User: I have a nanobody and its target, the antitoxin VbhA domain-containing protein from Rothia, possibly just one domain of it.

Target: MAEYFDLPERYPELFAQLNDKQKRGITQTLASAWLEGYTHSREEVAQLIDLELGRITFEEYKQKTLDRIASRRNLEESE

Starting nanobody: DVQLQESGGGLVQAGGSLRLSCAASGSISDFLIVGWWRQAPGKEREFVARIGSSGNTTLADSVKGRFTISIDSAENTLALQMNRLKPEDTAVYYCFALDKRLYWGQGTQVTVSS

Backbone model:
């Protein structure tokens, strides 16, 4: 049973890109979801950080999220 | 090791109000997130409210407009003000605090009679 929230420690190379204020904001977002039962994958953390750093727009981030959901459904349906 | 202690529960009529408090052995303002869960008999724990270190608050849809979460830095306590209580709010309420580890207390019973 997981009693630790450790995403910043799990992906230190991703968080190293952020200043302290950005780290706190990203960590708050990830921790909030974790408290409600959702743990972000490495890919999801990376994409959220790309959004924060301005490497992708919100529209691009939203589309990447939708594509990931669609890919998950296709894998679950494949046999 | 952080210890949390809830207080302020009790029996109240529907439509009434209660204020829960949570005292911590460490500074509440040092946590990443603090908040409240509740668990009714035979049900899974349900998120109620949280407040982040920047002061942002989030409440569950079932309690929005009725419950308010706050930190009293001078008293080092987390509070949950519960107004317009309904029988379905009956549960044990748990204070929680998160830094890297999740801590919670023993809980306080809230019972709302119709």
């Amino acid at each position: 049973m997981a009693e630790y929230f450790d995403l910043p420690e799990r992906y230190p190379e991703l968080f190293a890109q952020l200043n302290d204020k950005q780290k706190r904001g990203i960590t708050q977002t990830l921790a909030s979801a974790w408290l409600e039962g959702y743990t972000h994958s490495r890919e999801e953390v990376a994409q959220l950080i790309d959004l924060e750093l301005g490497r992708i727009t919100f529209e691009e981030y939203k589309q990447k999220t939708l594509d990931r959901i669609a890919s998950r459904r296709n894998l679950e349906e494949s046999e | 090791d952080v210890q949390l202690q809830e207080s302020g529960g009790g029996l109240v009529q529907a439509g009434g109000s209660l204020r829960l408090s949570c005292a911590a052995s460490g500074s509440i303002s040092d946590f990443l997130i603090v908040g409240w869960w509740r668990q009714a008999p035979g049900k899974e724990r349900e998120f109620v409210a949280r407040i982040g270190s920047s002061g942002n608050t989030t409440l569950a849809d079932s309690v929005k407009g009725r419950f308010t979460i706050s930190i009293d830095s001078a008293e080092n306590t987390l509070a949950l003000q519960m107004n317009r209580l309904k029988p379905e709010d009956t549960a044990v309420y748990y204070c929680f605090a998160l830094d890297k580890r999740l801590y919670w207390g023993q809980g306080t019973q809230v019972t709302v009679s119709s």

How does the nanobody sit?

Expert: All structures and binding changes here are computed predictions, not measurements. Numbering runs sequentially along each chain, without an antibody scheme.

The nanobody lies against a helical stretch of the target. In CDR1, Leu32 touches target Thr27 and Gln28, while Ile33 meets Gln28, Ala31, Ser32 and Leu35. In CDR2, Arg50 hydrogen-bonds to target Ser32 and forms a salt bridge with Glu36, and Ser53 hydrogen-bonds to Arg24 and Gln28.

Framework Trp37 and CDR3's Phe96 and Leu98 surround target Leu35, with Leu98 and Leu102 against Trp34. CDR3 also follows a target loop: Lys100 and Leu102 pair backbone to backbone with Phe5 and Glu3, and Arg101 rests against Tyr4.

Each candidate is compared with the template, the best design so far. Mutations are always in the nanobody.

User: What happens with Phe96Glu and Leu102Gly?

Expert: Predicted affinity is lower. The candidate cannot be placed reliably, so its contacts are unknown. Putting a charge beside target Leu35 and removing the side chain that covers Trp34 could both weaken hydrophobic contact.

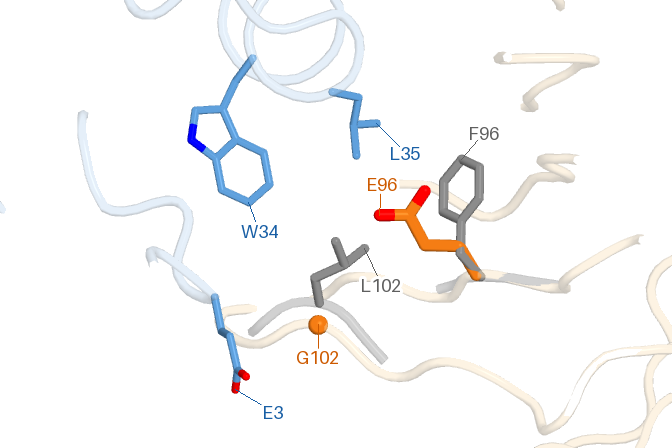
Leu102Gly and Phe96Glu overlaid on the template's pose, with old side chains gray, new ones orange, and target Glu3, Trp34 and Leu35 blue. These views use one predicted model apiece and draw its polar contacts as dashes; the text follows the consensus of the predictions, so the two can differ.

User: What about Phe96Leu, Leu98Gln, Lys100Arg and Arg101Asn?

Expert: This CDR3 set is predicted to impair binding, and no dependable pose emerges. Polar glutamine may suit target Trp34 and Leu35 poorly, but the four mutations cannot be separated.

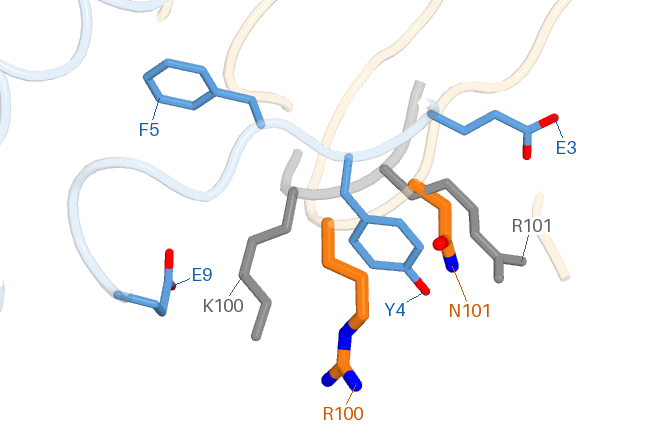
Lys100Arg and Arg101Asn overlaid on the template's pose, near target Glu3, Tyr4, Phe5 and Glu9.

User: And Leu32Pro, Phe96Tyr and Lys100Arg?

Expert: Computed binding goes down, again with an uncertain pose. Proline constrains CDR1 beside target Thr27 and Gln28, tyrosine adds a hydroxyl near Leu35, and arginine changes the residue paired with Phe5. Any of them could contribute.

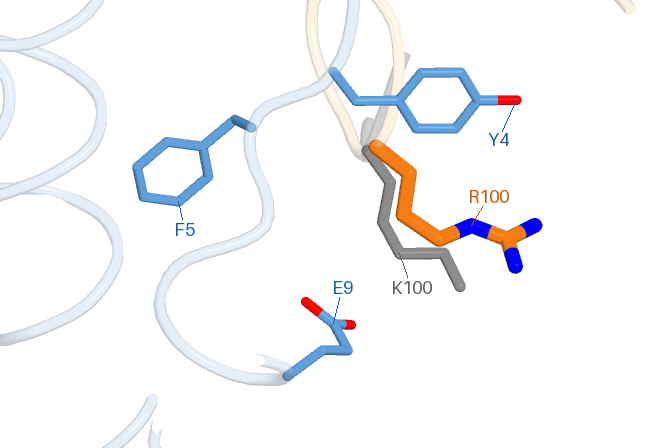
Lys100Arg overlaid on the template's pose, near target Tyr4, Phe5 and Glu9.

User: How do Ser29Leu, Asn56Leu and Leu102Met fare?

Expert: Predicted binding is reduced. Of the replaced residues, only Leu102 has steady contacts, with target Glu3 and Trp34. Without a trustworthy pose for the candidate, the cause stays open.

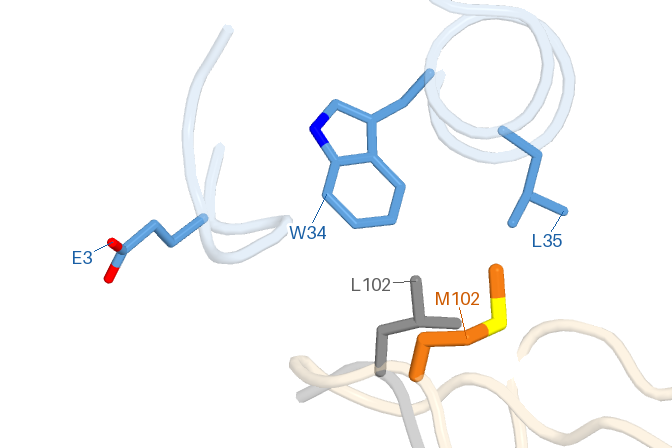
Leu102Met with target Glu3, Trp34 and Leu35.

User: What about Ser29Leu, Phe31Leu, Thr58Phe and Leu102Lys?

Expert: Predicted affinity is higher, so all four enter the template. Leu29 gains a backbone hydrogen bond to target Arg24, which Leu31 grazes, while Phe58 makes no lasting contact. Lys102 loses the backbone bond to Glu3 but still lies against Trp34, as lysine's long hydrocarbon stem allows.

Elsewhere, nanobody Leu32 adds contacts with Phe5 and Ala31, Ser54 bonds to Gln28, and Arg50 loses its bond to Ser32. No single mutation can take the credit.

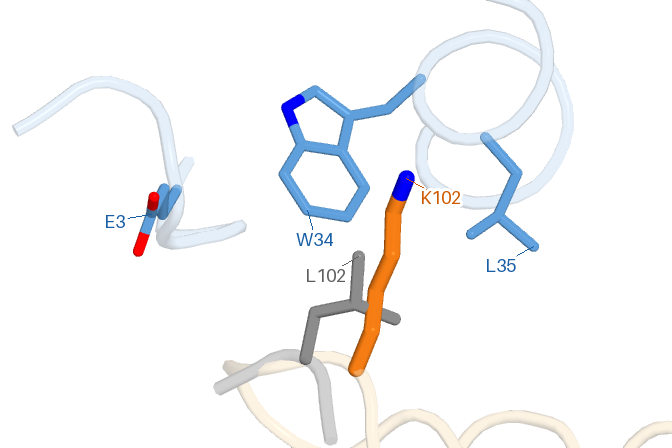
Leu102Lys with target Glu3, Trp34 and Leu35.

User: What does Leu32Val do alone?

Expert: It is predicted to be advantageous and is carried forward. Leucine touches target Phe5, Thr27, Gln28 and Ala31, whereas valine keeps only Thr27. Nanobody Lys100 gains contact with Glu9, but Leu29 and Ser53 lose their bonds to Arg24. These contacts do not explain the gain, though a compact, branched side chain may fit the helix more comfortably.

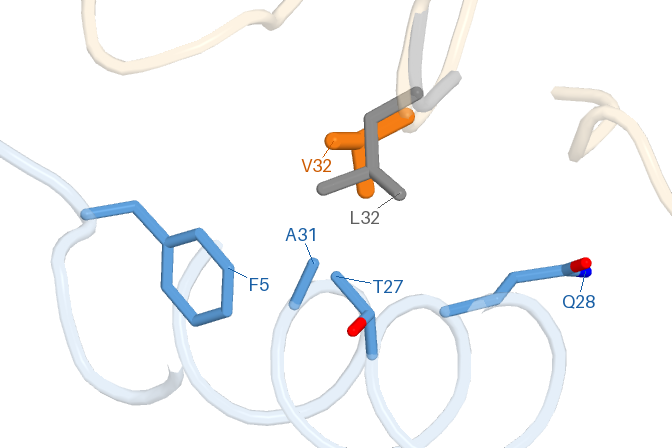
Leu32Val with target Phe5, Thr27, Gln28 and Ala31.

User: And Ser53Ala, Leu98Val, Arg101Gln and Lys102Arg?

Expert: Computed binding goes down sharply, with no reliable placement. Valine shortens the side chain spanning target Trp34 and Leu35, and glutamine replaces an arginine that both touches and hydrogen-bonds to Tyr4. Either is a plausible cost, but neither is isolated.

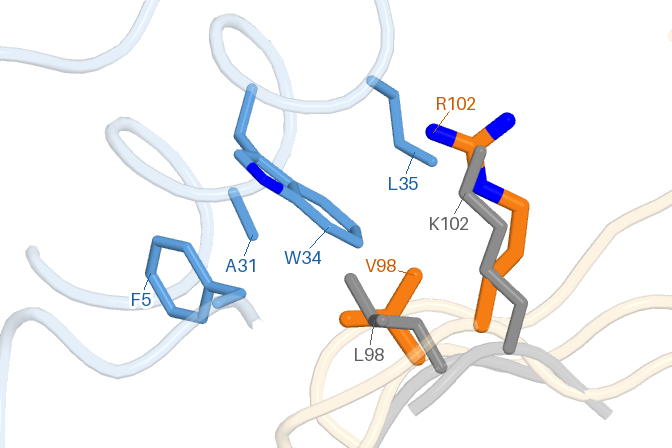
Leu98Val and Lys102Arg with target Phe5, Ala31, Trp34 and Leu35.

User: How about Ser54Glu, Gly55Asp and Asn56Leu in CDR2?

Expert: The trio is predicted to improve binding and joins the template. Leu56 settles against target Gln28, which asparagine only brushes. Glu54 gives up serine's bond to Gln28, and neither new acidic residue holds a contact. Meanwhile, CDR1 gains backbone hydrogen bonds, from Leu29 and Leu31 to Arg24 and from Val32 to Gln28. The benefit may therefore come partly from how both loops sit.

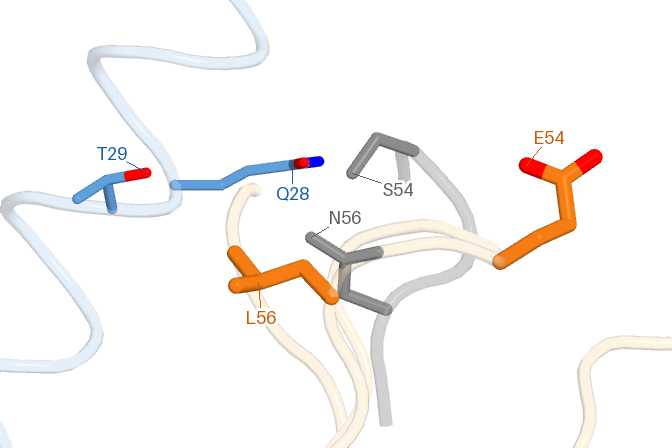
Asn56Leu and Ser54Glu with target Gln28 and Thr29.

User: What happens with Leu29Glu and Leu31Ile?

Expert: Predicted affinity is lower. Both CDR1 positions lose their backbone bonds to target Arg24, and Glu29 only skims it despite their opposite charges. Nanobody Gly52 and Leu56 also let go of Gln28. Side chains can influence backbone bonds by shaping a loop, which may be happening here.

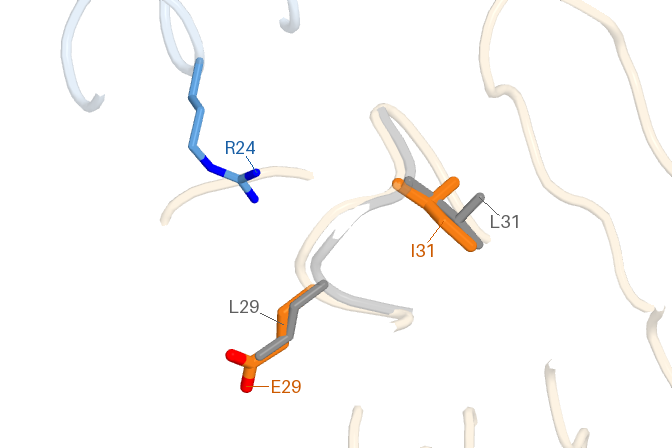
Leu29Glu and Leu31Ile with target Arg24.

User: And Leu31His with Ser53Asn?

Expert: Computed binding goes up, and the template takes both. His31 preserves the backbone bond to target Arg24. Asn53 hydrogen-bonds to Gln28, which serine by now only grazes. The longer amide side chain plausibly reaches it better, although histidine may contribute too.

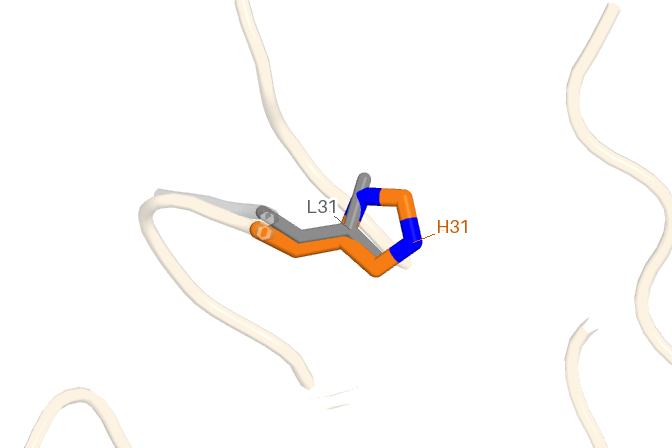
Leu31His, with no target residue near enough to draw.

User: What does Asp30Tyr do?

Expert: It is predicted to be severely damaging. Asp30 only brushes target Arg24, and tyrosine holds no contact. Nanobody Asn53 gains contact with Arg24, but Arg50 loses its salt bridge to Glu36 and Gly52 its backbone bond to Gln28. Aspartate may support the CDR1 shape or complement Arg24's charge, so that replacing it shifts the wider interface.

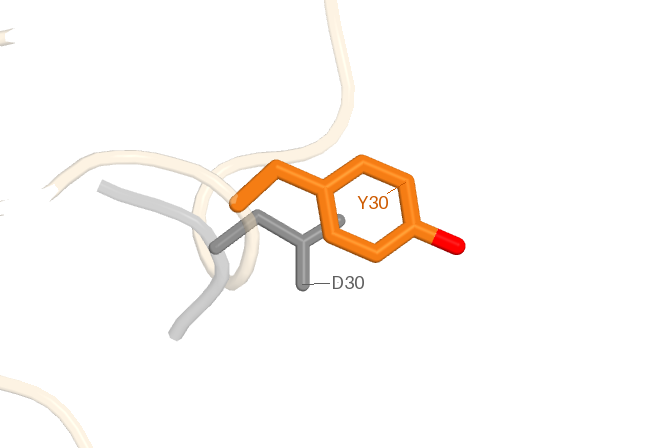
Asp30Tyr, with no target residue near enough to draw.

User: What about Val32Asp, Arg50Lys and Arg101Lys?

Expert: Predicted binding is greatly reduced. Asp32 keeps contact with target Thr27 and the backbone bond to Gln28, but no longer rests against Gln28. Lys101 still meets Tyr4. Lys50 bonds to Ser32, as arginine again does in the template, yet misses Glu36. Nanobody Gly52, Asn53 and Leu56 all lose Gln28. Both the missing salt bridge and the loosened CDR2 could matter.

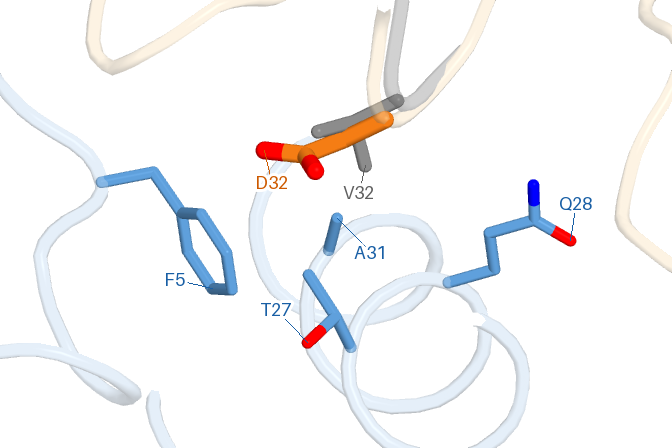
Val32Asp with target Phe5, Thr27, Gln28 and Ala31.

User: And Val32Ala?

Expert: Predicted affinity is much lower, and the pose becomes uncertain. Alanine's lone methyl group probably cannot fill the space against target Thr27 and Gln28. With leucine also behind valine, the position seems to favor an intermediate size.

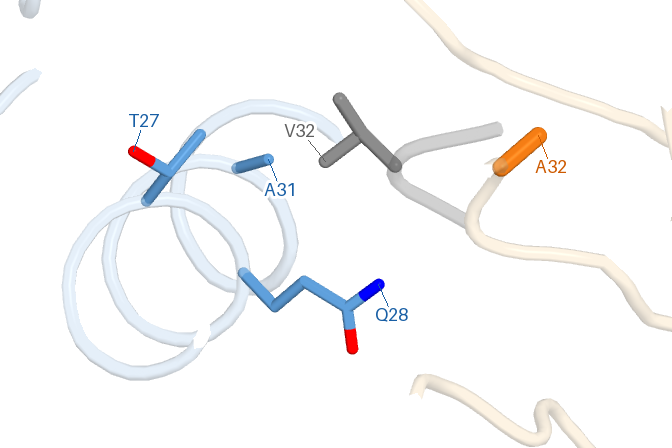
Val32Ala with target Thr27, Gln28 and Ala31.

User: How do Val32His and Asp99Met fare?

Expert: Together they are predicted to impair binding substantially. His32 touches target Phe5 and Thr27 but loses Gln28, backbone bond included. Met99 skims Phe5, just as aspartate does. Nanobody His31 also loses its bond to Arg24, and Arg50 its bridge to Glu36. The bulky ring may displace CDR1, though methionine's part is unresolved.

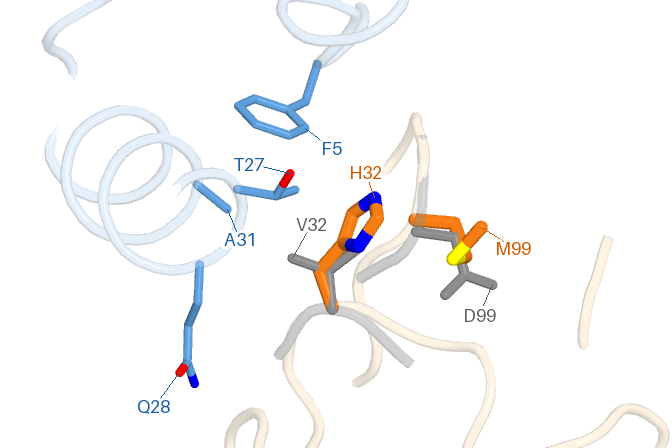
Val32His and Asp99Met with target Phe5, Thr27, Gln28 and Ala31.

User: What about Ile33Met?

Expert: Computed binding goes down. Both side chains touch target Ser32 and Leu35, but methionine trades Ala31 for Gln28. Branched isoleucine may fit this patch of helix more snugly than a flexible, unbranched chain.

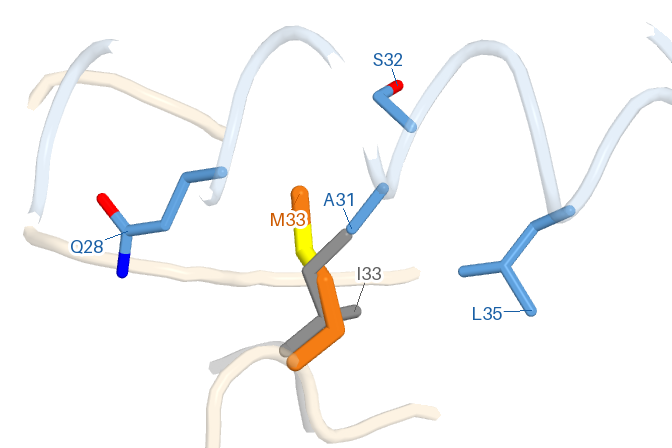
Ile33Met with target Gln28, Ala31, Ser32 and Leu35.

User: And Arg50Leu, Leu56Gln and Leu98Phe?

Expert: This combination is predicted to be highly damaging, and its placement is unclear. Leucine at 50 can form neither the salt bridge to target Glu36 nor the side-chain bond to Ser32. Glutamine changes a contact with Gln28, and phenylalanine may crowd Trp34 and Leu35. Their shares are unknown.

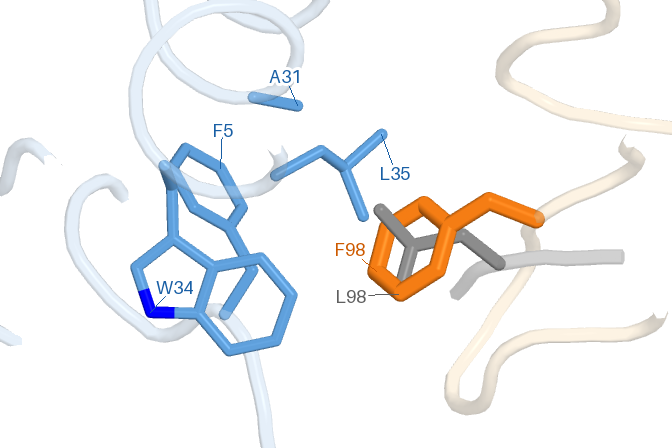
Leu98Phe with target Phe5, Ala31, Trp34 and Leu35.

User: What does Leu29Ser, a return to the starting residue, do?

Expert: Predicted binding is reduced, and the backbone bond to target Arg24 disappears. Glutamate at this position also lacks that bond, so leucine seems to help hold the CDR1 backbone within reach.

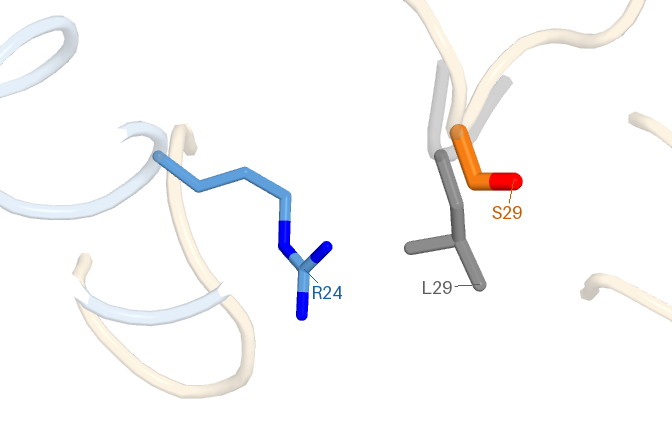
Leu29Ser with target Arg24.

User: What about Arg50Lys alone?

Expert: Computed binding goes down steeply. Lysine keeps the charge and the bond to target Ser32 but loses Glu36 entirely. Nanobody His31 loses its bond to Arg24 and Gly52 its bond to Gln28, while Asn53 now holds Gln28 through a backbone bond instead. Arginine's longer reach and broad guanidinium group probably anchor the pose. This mutation could also account for much of the earlier loss with Val32Asp and Arg101Lys.

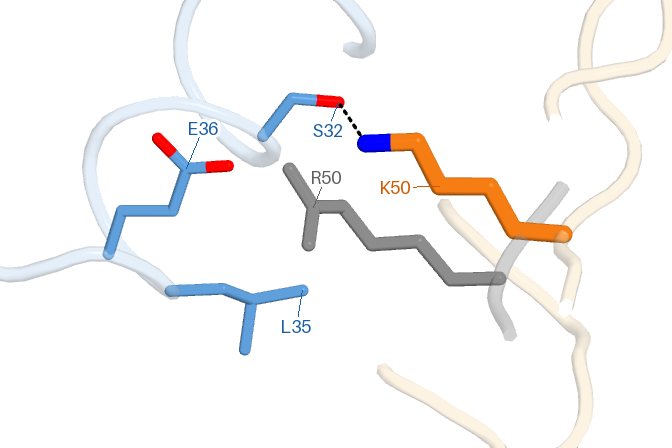
Arg50Lys with target Ser32, Leu35 and Glu36.

User: And Val32Pro?

Expert: It is predicted to impair binding. Proline keeps the contact with target Thr27 and the backbone bond to Gln28, but no longer nestles against Gln28, and neighboring His31 loses its bond to Arg24. Although close to valine in size, its ring may constrain CDR1 unfavorably.

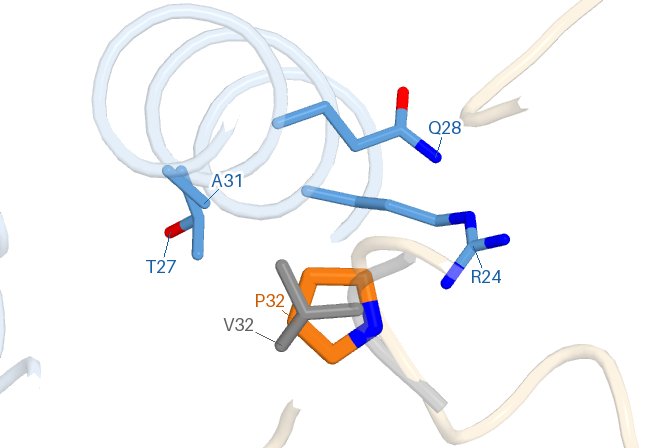
Val32Pro with target Arg24, Thr27, Gln28 and Ala31.

User: Which design comes out best overall?

Expert: The template carrying Ser29Leu, Phe31His, Leu32Val, Ser53Asn, Ser54Glu, Gly55Asp, Asn56Leu, Thr58Phe and Leu102Lys. Its predicted affinity is much higher than the starting design's, with moderate confidence in the modelled interface.

Final nanobody: DVQLQESGGGLVQAGGSLRLSCAASGSILDHVIVGWWRQAPGKEREFVARIGNEDLTFLADSVKGRFTISIDSAENTLALQMNRLKPEDTAVYYCFALDKRKYWGQGTQVTVSS

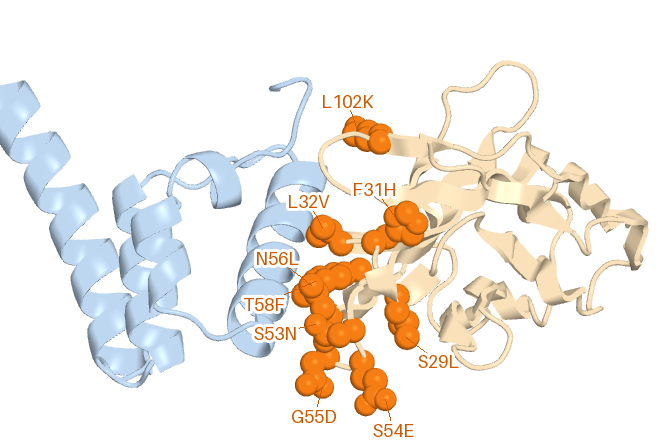
The final complex, with the target pale blue, the nanobody pale orange, and side chains that differ from the start as orange spheres.

User: So what does this target want from a binder?

Expert: The predictions favor arginine at nanobody position 50, reaching target Ser32 and Glu36, and compact, branched hydrophobic residues against the helix: Val32 at Thr27 and Gln28, and Ile33 at Ala31, Ser32 and Leu35. They also favor a CDR1 that offers its backbone to Arg24, with Leu29 and Asp30 apparently supporting it. Single mutations back each of these side-chain choices.

Evidence for the rest comes from combinations. His31 keeps a backbone bond to Arg24, while Gly52's backbone, Asn53's amide and Leu56's nonpolar side chain gather around target Gln28. In CDR3, hydrophobic Phe96 and Leu98 cover Leu35, Leu98 and Lys102 meet Trp34, Arg101 lies against Tyr4, and Lys100's backbone pairs with Phe5.

The predictions argue against lysine at 50, tyrosine at 30, serine at 29, methionine at 33, and alanine, proline or leucine at 32. Every candidate altering 96 or 98 also loses predicted affinity, though always alongside other mutations, so that hydrophobic patch looks best left intact.